User: What is the target?

Reply: A bacterial RNA methyltransferase of the TrmH family, possibly just one domain of it.

User: The target sequence is: MEIIVVLDNIRSGFNVGNILRTTEFLGIKKIIALGITPLPPHKEVIKTSLGAENNLEFERRYRLKSLIEELKKEKYKIIAIEQSKNSIPYYKFTKKFKKIALIVGNEIKGINKKHLQLCDYILEVPKKGKIKESLNVGIAFAIVLSHLVFHSKSS

The starting binder, a 70-residue minibinder, is: MDIPKLGLTIDELELLIKIITEALLAYMYYVARYLDPDDPEVKAMSKANGEAHDEIHNAADNRIDELKAQ

Predicted structure:
Amino acid sequence: MEIIVVLDNIRSGFNVGNILRTTEFLGIKKIIALGITPLPPHKEVIKTSLGAENNLEFERRYRLKSLIEELKKEKYKIIAIEQSKNSIPYYKFTKKFKKIALIVGNEIKGINKKHLQLCDYILEVPKKGKIKESLNVGIAFAIVLSHLVFHSKSS
Amino acid sequence: MDIPKLGLTIDELELLIKIITEALLAYMYYVARYLDPDDPEVKAMSKANGEAHDEIHNAADNRIDELKAQ
């Protein structure tokens, strides 16, 4: 299974660094930063990535639509992490694909609806609590990525 | 700024998006390295720069989509 992690205009370097650390720990190599997503050597990113950046590959892209179109042509299944009317709970996703692009969106705005409509699947971490409307983007990412890496069915 | 009235090609619009994104990134890296991001004046400047970037980016992005649909 090949996974590319796409960071769609994530603003917090601390969130990015945590995502990088989680990604490297789970054996994934490729990060695509969309737009203004900070990357190493950004101070906040390095504070939380703790060296993981040295075993990761980075690319910056500027338009999410064109990236999704390119990845689809390369046979990637496009999966977004988002709460939306078309999302399913992450733990109900059991399909096994060879090539996945996993998209994590802006902390406040999420993933633009026009781009979300281009995704093959939208996975959510279901809210069971009553206090917060949403989970930290890095935490949601870790839950979904771990599921994709460890819980895909054997064929 | 009225991006459609500028008459830019798709290639020029993509270059514009790249340039304004890299400018905002350079600004953000400068703030993180040399300034206090919690200073109210730095926060106001960052908000203004981010809003200007977002306005131009969205308009250029929409114009590219419009041109590709023709």
């Amino acid at each position: 299974m090949e996974i590319i992690v796409v960071l769609d205009n994530i603003r917090s370097g601390f969130n990015v660094g945590n995502i990088l650390r989680t990604t490297e720990f789970l054996g994934i190599k490729k990060i695509i930063a969309l737009g203004i997503t900070p990357l190493p050597p950004h101070k906040e990113v390095i504070k939380t990535s703790l060296g993981a950046e040295n075993n990761l590959e980075f690319e910056r892209r500027y338009r999410l639509k064109s990236l999704i179109e390119e990845l689809k042509k390369e046979k990637y299944k496009i999966i977004a992490i988002e709460q939306s009317k078309n999302s399913i709970p992450y733990y109900k996703f059991t399909k096994k694909f060879k090539k996945i692009a996993l998209i994590v969106g802006n902390e406040i705005k999420g993933i633009n609806k026009k781009h979300l409509q281009l995704c093959d699947y939208i996975l959510e971490v279901p809210k069971k609590g009553k206090i917060k409307e949403s989970l930290n983007v890095g935490i949601a990412f870790a839950i979904v990525l771990s599921h994709l890496v460890f819980h895909s069915k054997s064929s | 700024m009225d991006i459609p009235k500028l008459g830019l090609t798709i290639d020029e619009l993509e270059l514009l998006i790249k340039i304004i994104t890299e400018a905002l990134l350079a600004y953000m890296y400068y703030v993180a390295r040399y300034l206090d991001p919690d200073d109210p004046e730095v926060k106001a400047m960052s908000k203004a720069n981010g809003e200007a970037h977002d306005e131009i980016h969205n308009a250029a992005d929409n114009r590219i989509d419009e041109l590709k649909a023709q």

Where does it sit?

Reply: Two binder helices lie across a site made mostly of target loops, including Gly35 to Leu39, His42, Tyr62 and Arg63, with several lysines nearby. Every structure here, and every gain, loss or tie, is a computational estimate rather than a measurement.

User: Each trial edits the baseline, the best binder so far. Consider valine in place of Lys18 and phenylalanine in place of Tyr29. Do they raise, lower or preserve binding?

Reply: They preserve it, as predicted. In the first helix, Val18 still rests against target Tyr62. Phe29 gives up tyrosine's contacts with target Pro38 and His42 and its hydrogen bond to the Leu39 backbone, apparently at little cost. The baseline stays.

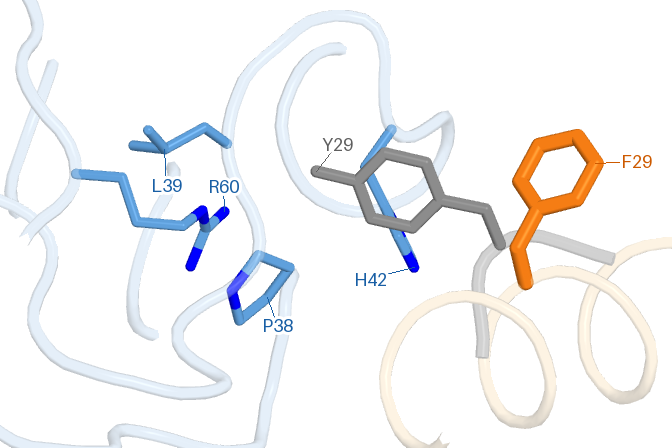
Phenylalanine in place of Tyr29 near target Pro38, Leu39 and His42, with the old side chain gray, the new orange and target residues blue. Here and below, any dashes link polar atoms that lie close in one sampled model; only those that persist from model to model count as bonds in the text.

User: True or false: tyrosine in place of Leu25, with proline in place of Asn62, weakens binding.

Reply: True, predicted binding weakens. Leu25 nestles against target Ile36 and Arg60, whereas the larger tyrosine meets Pro38 instead. Proline loses a faint contact with target Lys114 and may strain the second helix. Binder Asp54 also loses its salt bridge to target Arg11.

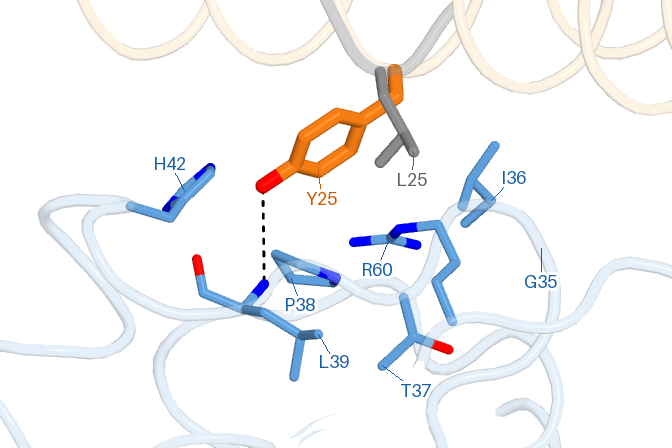
Tyrosine in place of Leu25, with target Ile36, Pro38 and Arg60.

User: Does a variant with tyrosine in place of Thr21, valine in place of both Leu24 and Tyr29, and glutamine in place of Ile64 outperform the baseline?

Reply: No, it is predicted to underperform badly, with no reliable placement on the target. Thr21 fits against target Gly35, Ile36 and Tyr62, where a large ring may lack room, but the other edits could share the blame.

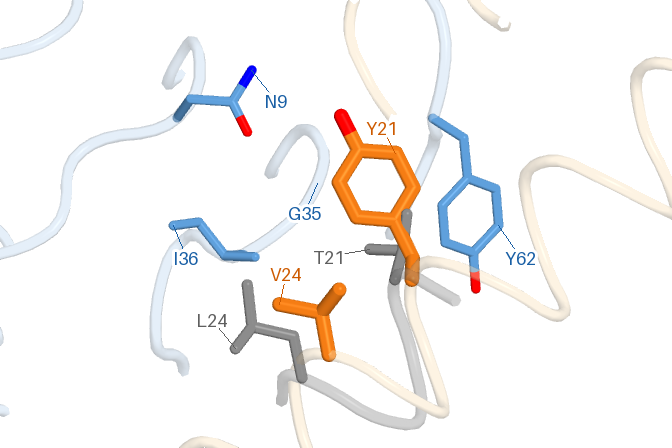
Tyrosine in place of Thr21 and valine in place of Leu24, with target Gly35, Ile36 and Tyr62.

User: So if I introduce aspartate in place of both Leu25 and Asn62, does binding go down?

Reply: Yes, it drops steeply in the prediction, and the binding position becomes uncertain. Leu25 covers hydrophobic target Ile36, so a charge there probably sheds water without enough compensation.

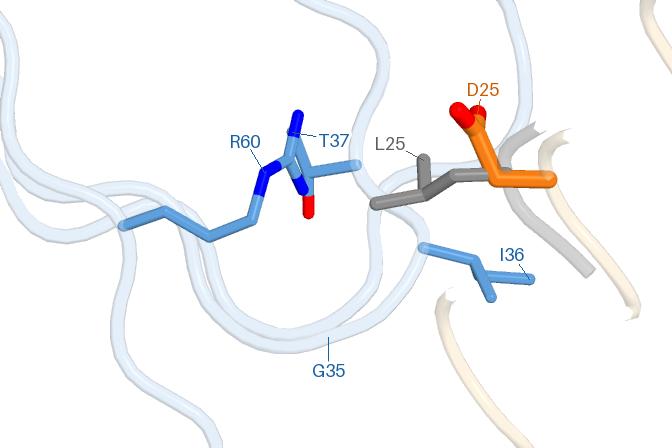
Aspartate in place of Leu25, with target Ile36 and Arg60.

User: Consider aspartate in place of Leu25 again, now with glutamine in place of Asp54. What happens to binding?

Reply: Predicted binding falls sharply, again without a dependable arrangement. Glutamine removes the charge that pairs with target Arg11 and Lys109, though the repeated Asp25 is the likelier cause.

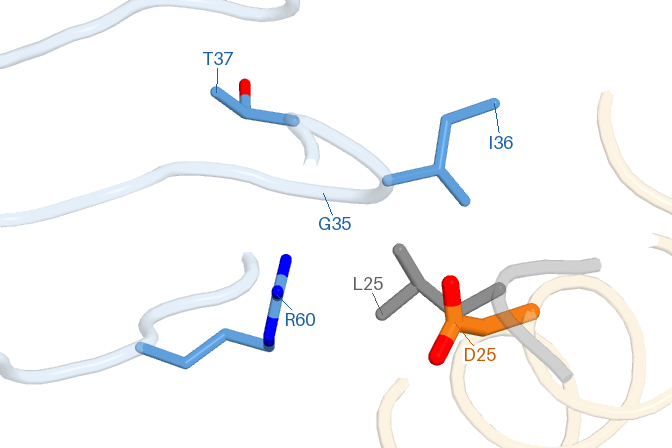
Aspartate in place of Leu25, beside target Gly35, Ile36 and Arg60.

User: True or false: asparagine in place of Asp54, with glutamate in place of Asn62, weakens binding.

Reply: False; predicted binding barely shifts, and the baseline stays. Neither new residue holds a lasting contact. The lost salt bridges to target Arg11 and Lys109 seem dispensable, perhaps because water competes for those charges.

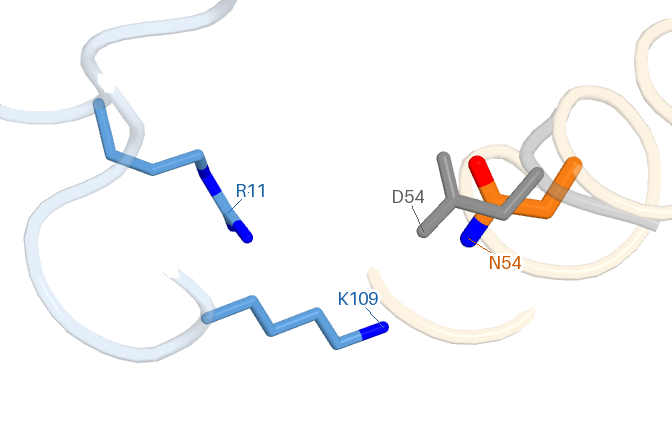
Asparagine in place of Asp54, with target Arg11 and Lys109.

User: Is it correct that asparagine in place of Leu24, with phenylalanine in place of Leu25, beats the baseline?

Reply: Incorrect; it is predicted to do far worse and finds no convincing fit. Both leucines lie against target Ile36. One becomes polar and the other a rigid ring, and either could spoil that packing.

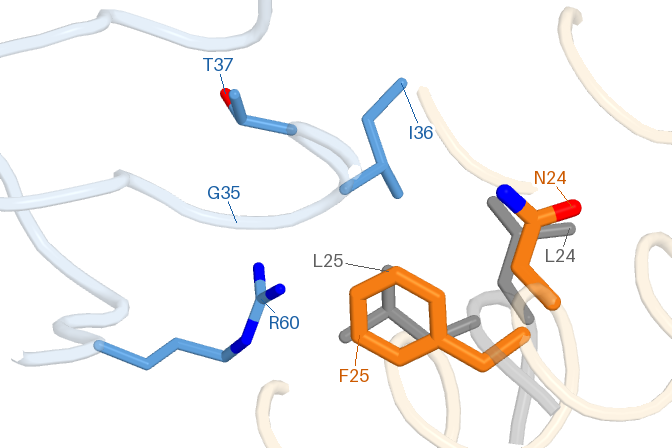
Asparagine in place of Leu24 and phenylalanine in place of Leu25, with target Ile36 and Arg60.

User: If I introduce isoleucine in place of Glu14, serine in place of Thr21, and tyrosine in place of both Ala32 and Asp61, does binding go down?

Reply: Yes, a long way in the prediction, leaving no trustworthy complex. Serine lacks threonine's methyl group, Tyr32 may crowd target His42, and Tyr61 cannot form aspartate's salt bridges to target Arg63 and Lys114. Their effects cannot be separated.

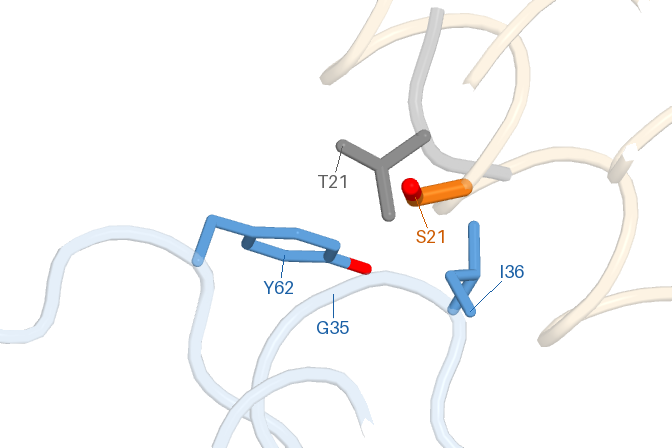
Serine in place of Thr21, with target Gly35, Ile36 and Tyr62.

User: Consider tryptophan in place of Met28 and alanine in place of Lys68. Is binding raised, lowered or preserved?

Reply: Preserved, by the prediction. Position 28 trades contact with target Ile36 for Arg11, and alanine removes a positive charge near target Arg63. Neither edit is kept.

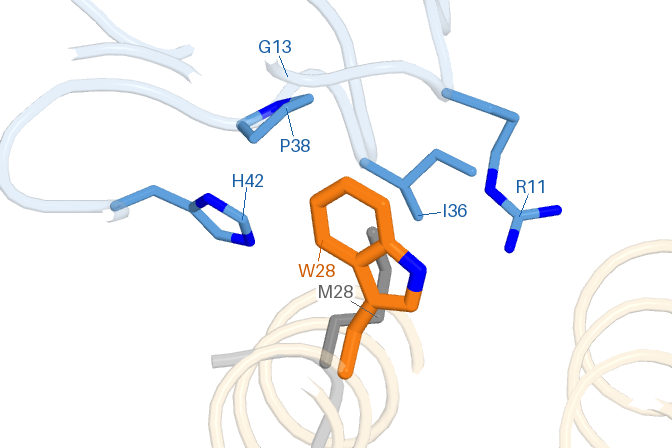
Tryptophan in place of Met28, with target Arg11 and Ile36.

User: True or false: tyrosine in place of Leu25, with tryptophan in place of each of His53, His57 and Asp65, weakens binding.

Reply: True, predicted binding is much weaker, with no settled placement. So much added bulk may keep the helices from seating, and Trp65 gives up the charge that pairs with target Arg63 and Lys65.

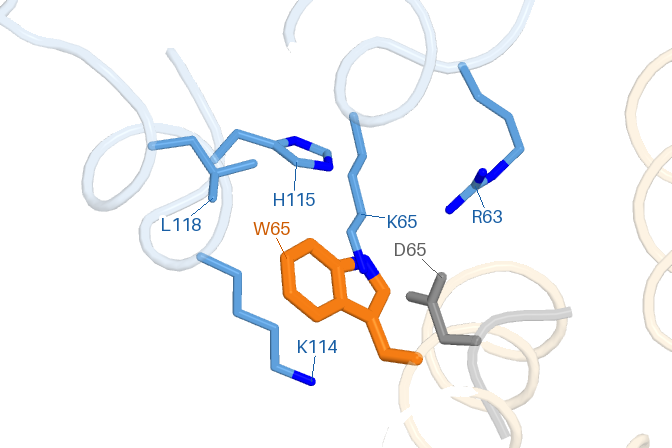
Tryptophan in place of Asp65, with target Arg63 and Lys65.

User: Do alanine in place of Lys18, threonine in place of Glu22, tyrosine in place of Leu25 and aspartate in place of His53 together outperform the baseline?

Reply: No, they are predicted to fall far short, and the docking is unreliable. Lys18 and Glu22 both touch target Tyr62, the glutamate also hydrogen bonding to it, and shorter replacements may not reach. Tyr25 and a charge near target Ile36 are suspects too.

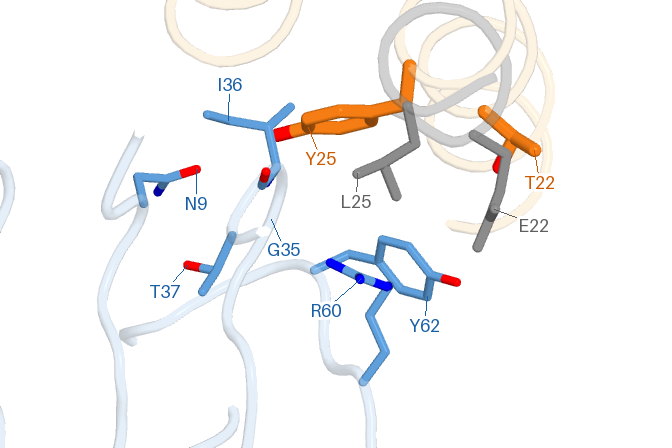
Threonine in place of Glu22 and tyrosine in place of Leu25, laid onto the earlier design's pose, with target Ile36, Arg60 and Tyr62.

User: So with serine in place of Ala32 and threonine in place of Ile64, does binding go down?

Reply: Yes, predicted binding drops. Ser32 still meets target His42, but the smaller Thr64 only grazes target Arg63. Binder Glu14 gains a salt bridge to that arginine while Asp65 loses one, and Asp61 lets go of target Lys114. Poorer support around Arg63 may explain the drop.

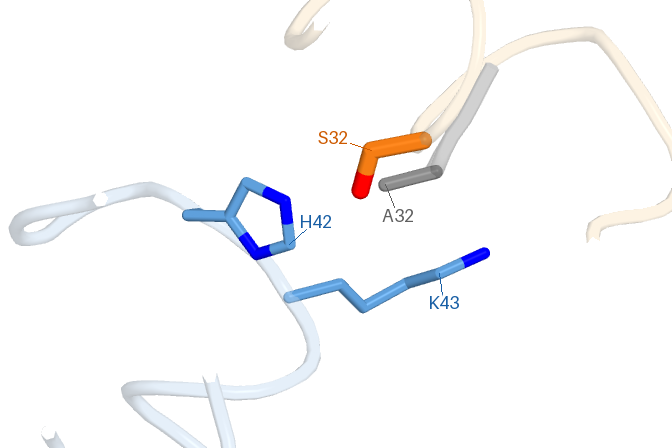
Serine in place of Ala32, with target His42 and Lys43.

User: Consider threonine in place of Glu14, leucine in place of Lys18, serine in place of Leu24 and arginine in place of Tyr29. Which way does binding move?

Reply: It is predicted to hold level, so the baseline stays. Leu18 keeps the contact with target Tyr62, while Thr14 and Arg29 hold none. Ser24 only brushes target Ile36, but binder His53 now leans on it, possibly compensating.

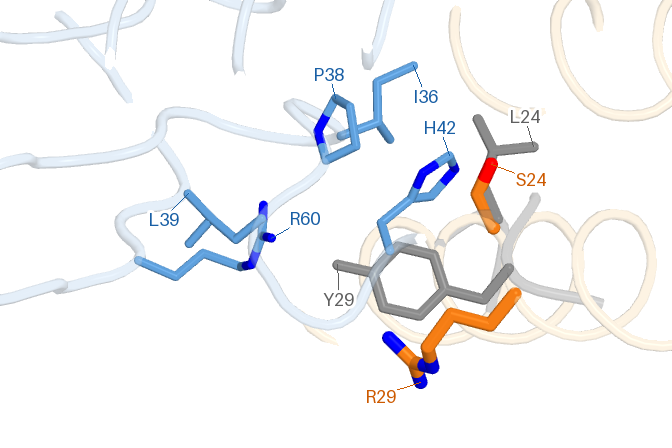
Serine in place of Leu24 and arginine in place of Tyr29, with target Ile36, Pro38 and His42.

User: True or false: phenylalanine in place of Tyr27, tyrosine in place of His53, methionine in place of Ile56 and aspartate in place of Asn62 weaken binding.

Reply: False, predicted binding strengthens, and all four enter the baseline. Tyr53 presses against target Ile36, which histidine only skimmed, and Asp62 turns a faint contact with target Lys114 into a salt bridge. Both plausibly help, though neither is isolated. Phe27 and Met56 make no lasting target contact.

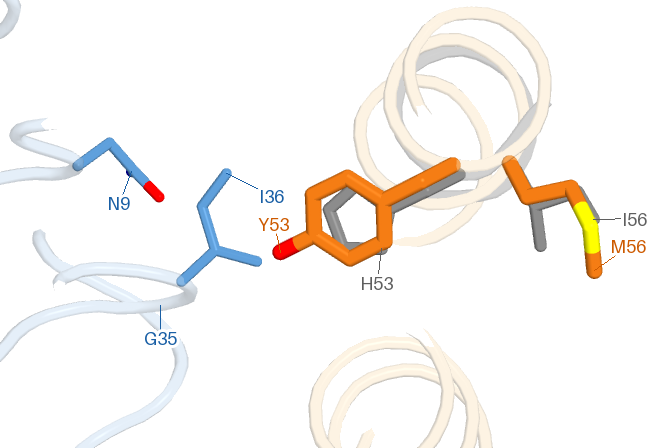
Tyrosine in place of His53 and methionine in place of Ile56, with target Gly35 and Ile36.

User: Is it correct that serine in place of Asp11, with phenylalanine in place of His57, outperforms this new baseline?

Reply: Correct, in the prediction, and both are carried forward. Position 11 has no stable target contact either way, and Phe57 swaps a hydrogen bond to the backbone of target Tyr62 for a light touch. The contacts do not explain the gain.

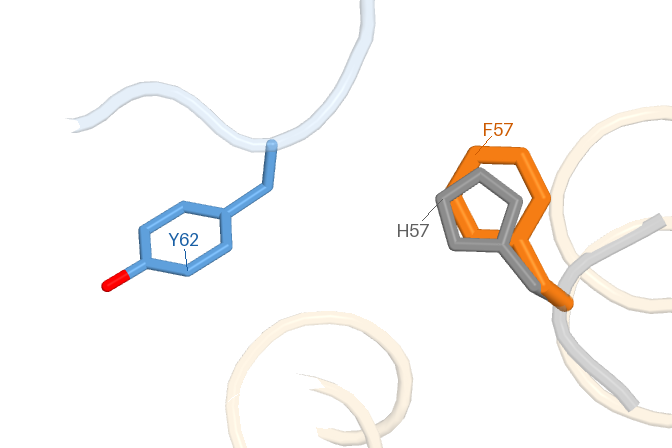
Phenylalanine in place of His57, with target Tyr62.

User: If I introduce tryptophan in place of Met28 and glutamine in place of Asp61, does binding go down?

Reply: Yes, predicted binding drops sharply. Gln61 replaces salt bridges to target Arg63 and Lys114 with a hydrogen bond to Arg63, and binder Asp62 loses Lys114 too. Trp28 only skims the target, and binder Tyr29 slips off Pro38 and Leu39. Trp28 was tolerated earlier, which points toward the lost charge, although the baseline has since changed.

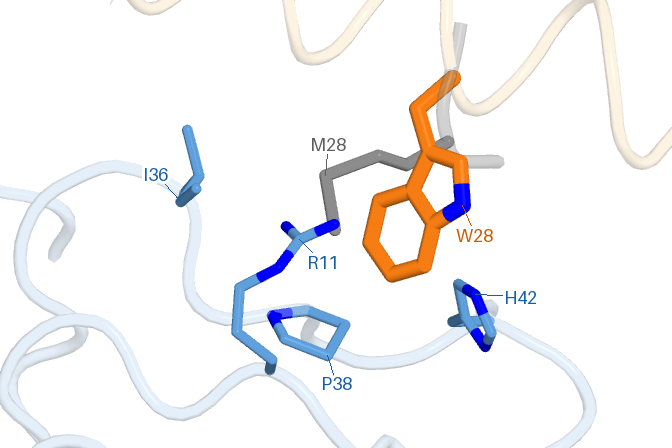
Tryptophan in place of Met28, with target Arg11, Ile36 and His42.

User: Consider alanine in place of Ser11, histidine in place of Tyr53, valine in place of Ile64 and glutamate in place of Lys68. Do they raise, lower or preserve binding?

Reply: They lower predicted binding, even though Glu68 forms salt bridges with target Arg63 and Lys65. Val64 still touches Arg63 and Ala11 stays clear, but His53 retreats from target Ile36. Lost hydrophobic packing may outweigh the new charge pairs.

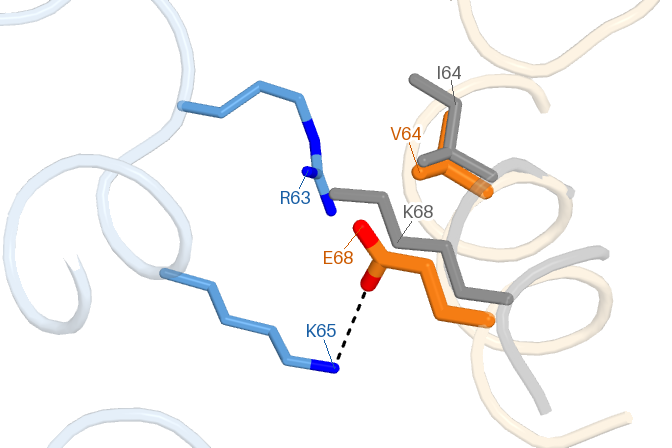
Valine in place of Ile64 and glutamate in place of Lys68, with target Arg63 and Lys65.

User: Which design is best overall?

Reply: The one carrying Ser11, Phe27, Tyr53, Met56, Phe57 and Asp62. It is predicted to bind far better than the start, with a confidently modelled interface.

Its sequence is: MDIPKLGLTISELELLIKIITEALLAFMYYVARYLDPDDPEVKAMSKANGEAYDEMFNAADDRIDELKAQ

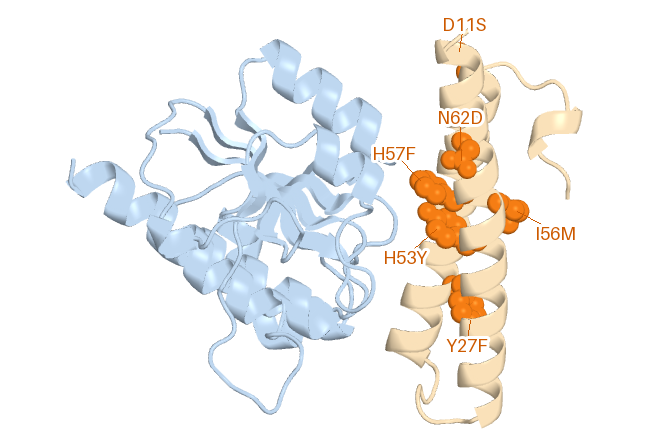
The final complex, with the target pale blue, the binder pale orange and side chains that differ from the start as orange spheres.

User: What does this target want from a binder?

Reply: The predictions favor hydrophobic cover over target Ile36, supplied by binder Thr21, Leu24, Leu25, Met28 and Tyr53, with Glu22 hydrogen bonding to neighboring target Tyr62. At the target's basic patch of Arg63, Lys65 and Lys114, they favor aspartates at binder positions 61, 62 and 65, with isoleucine at 64 against the arginine. Binder positions 18, 24, 29 and 54 tolerate some substitutions.

Since the edits came in groups, individual roles are inferences. Still, the predictions argue against a charge or ring at 25, replacing Thr21, neutralizing Asp61, shrinking Ile64, or giving up packing for extra salt bridges.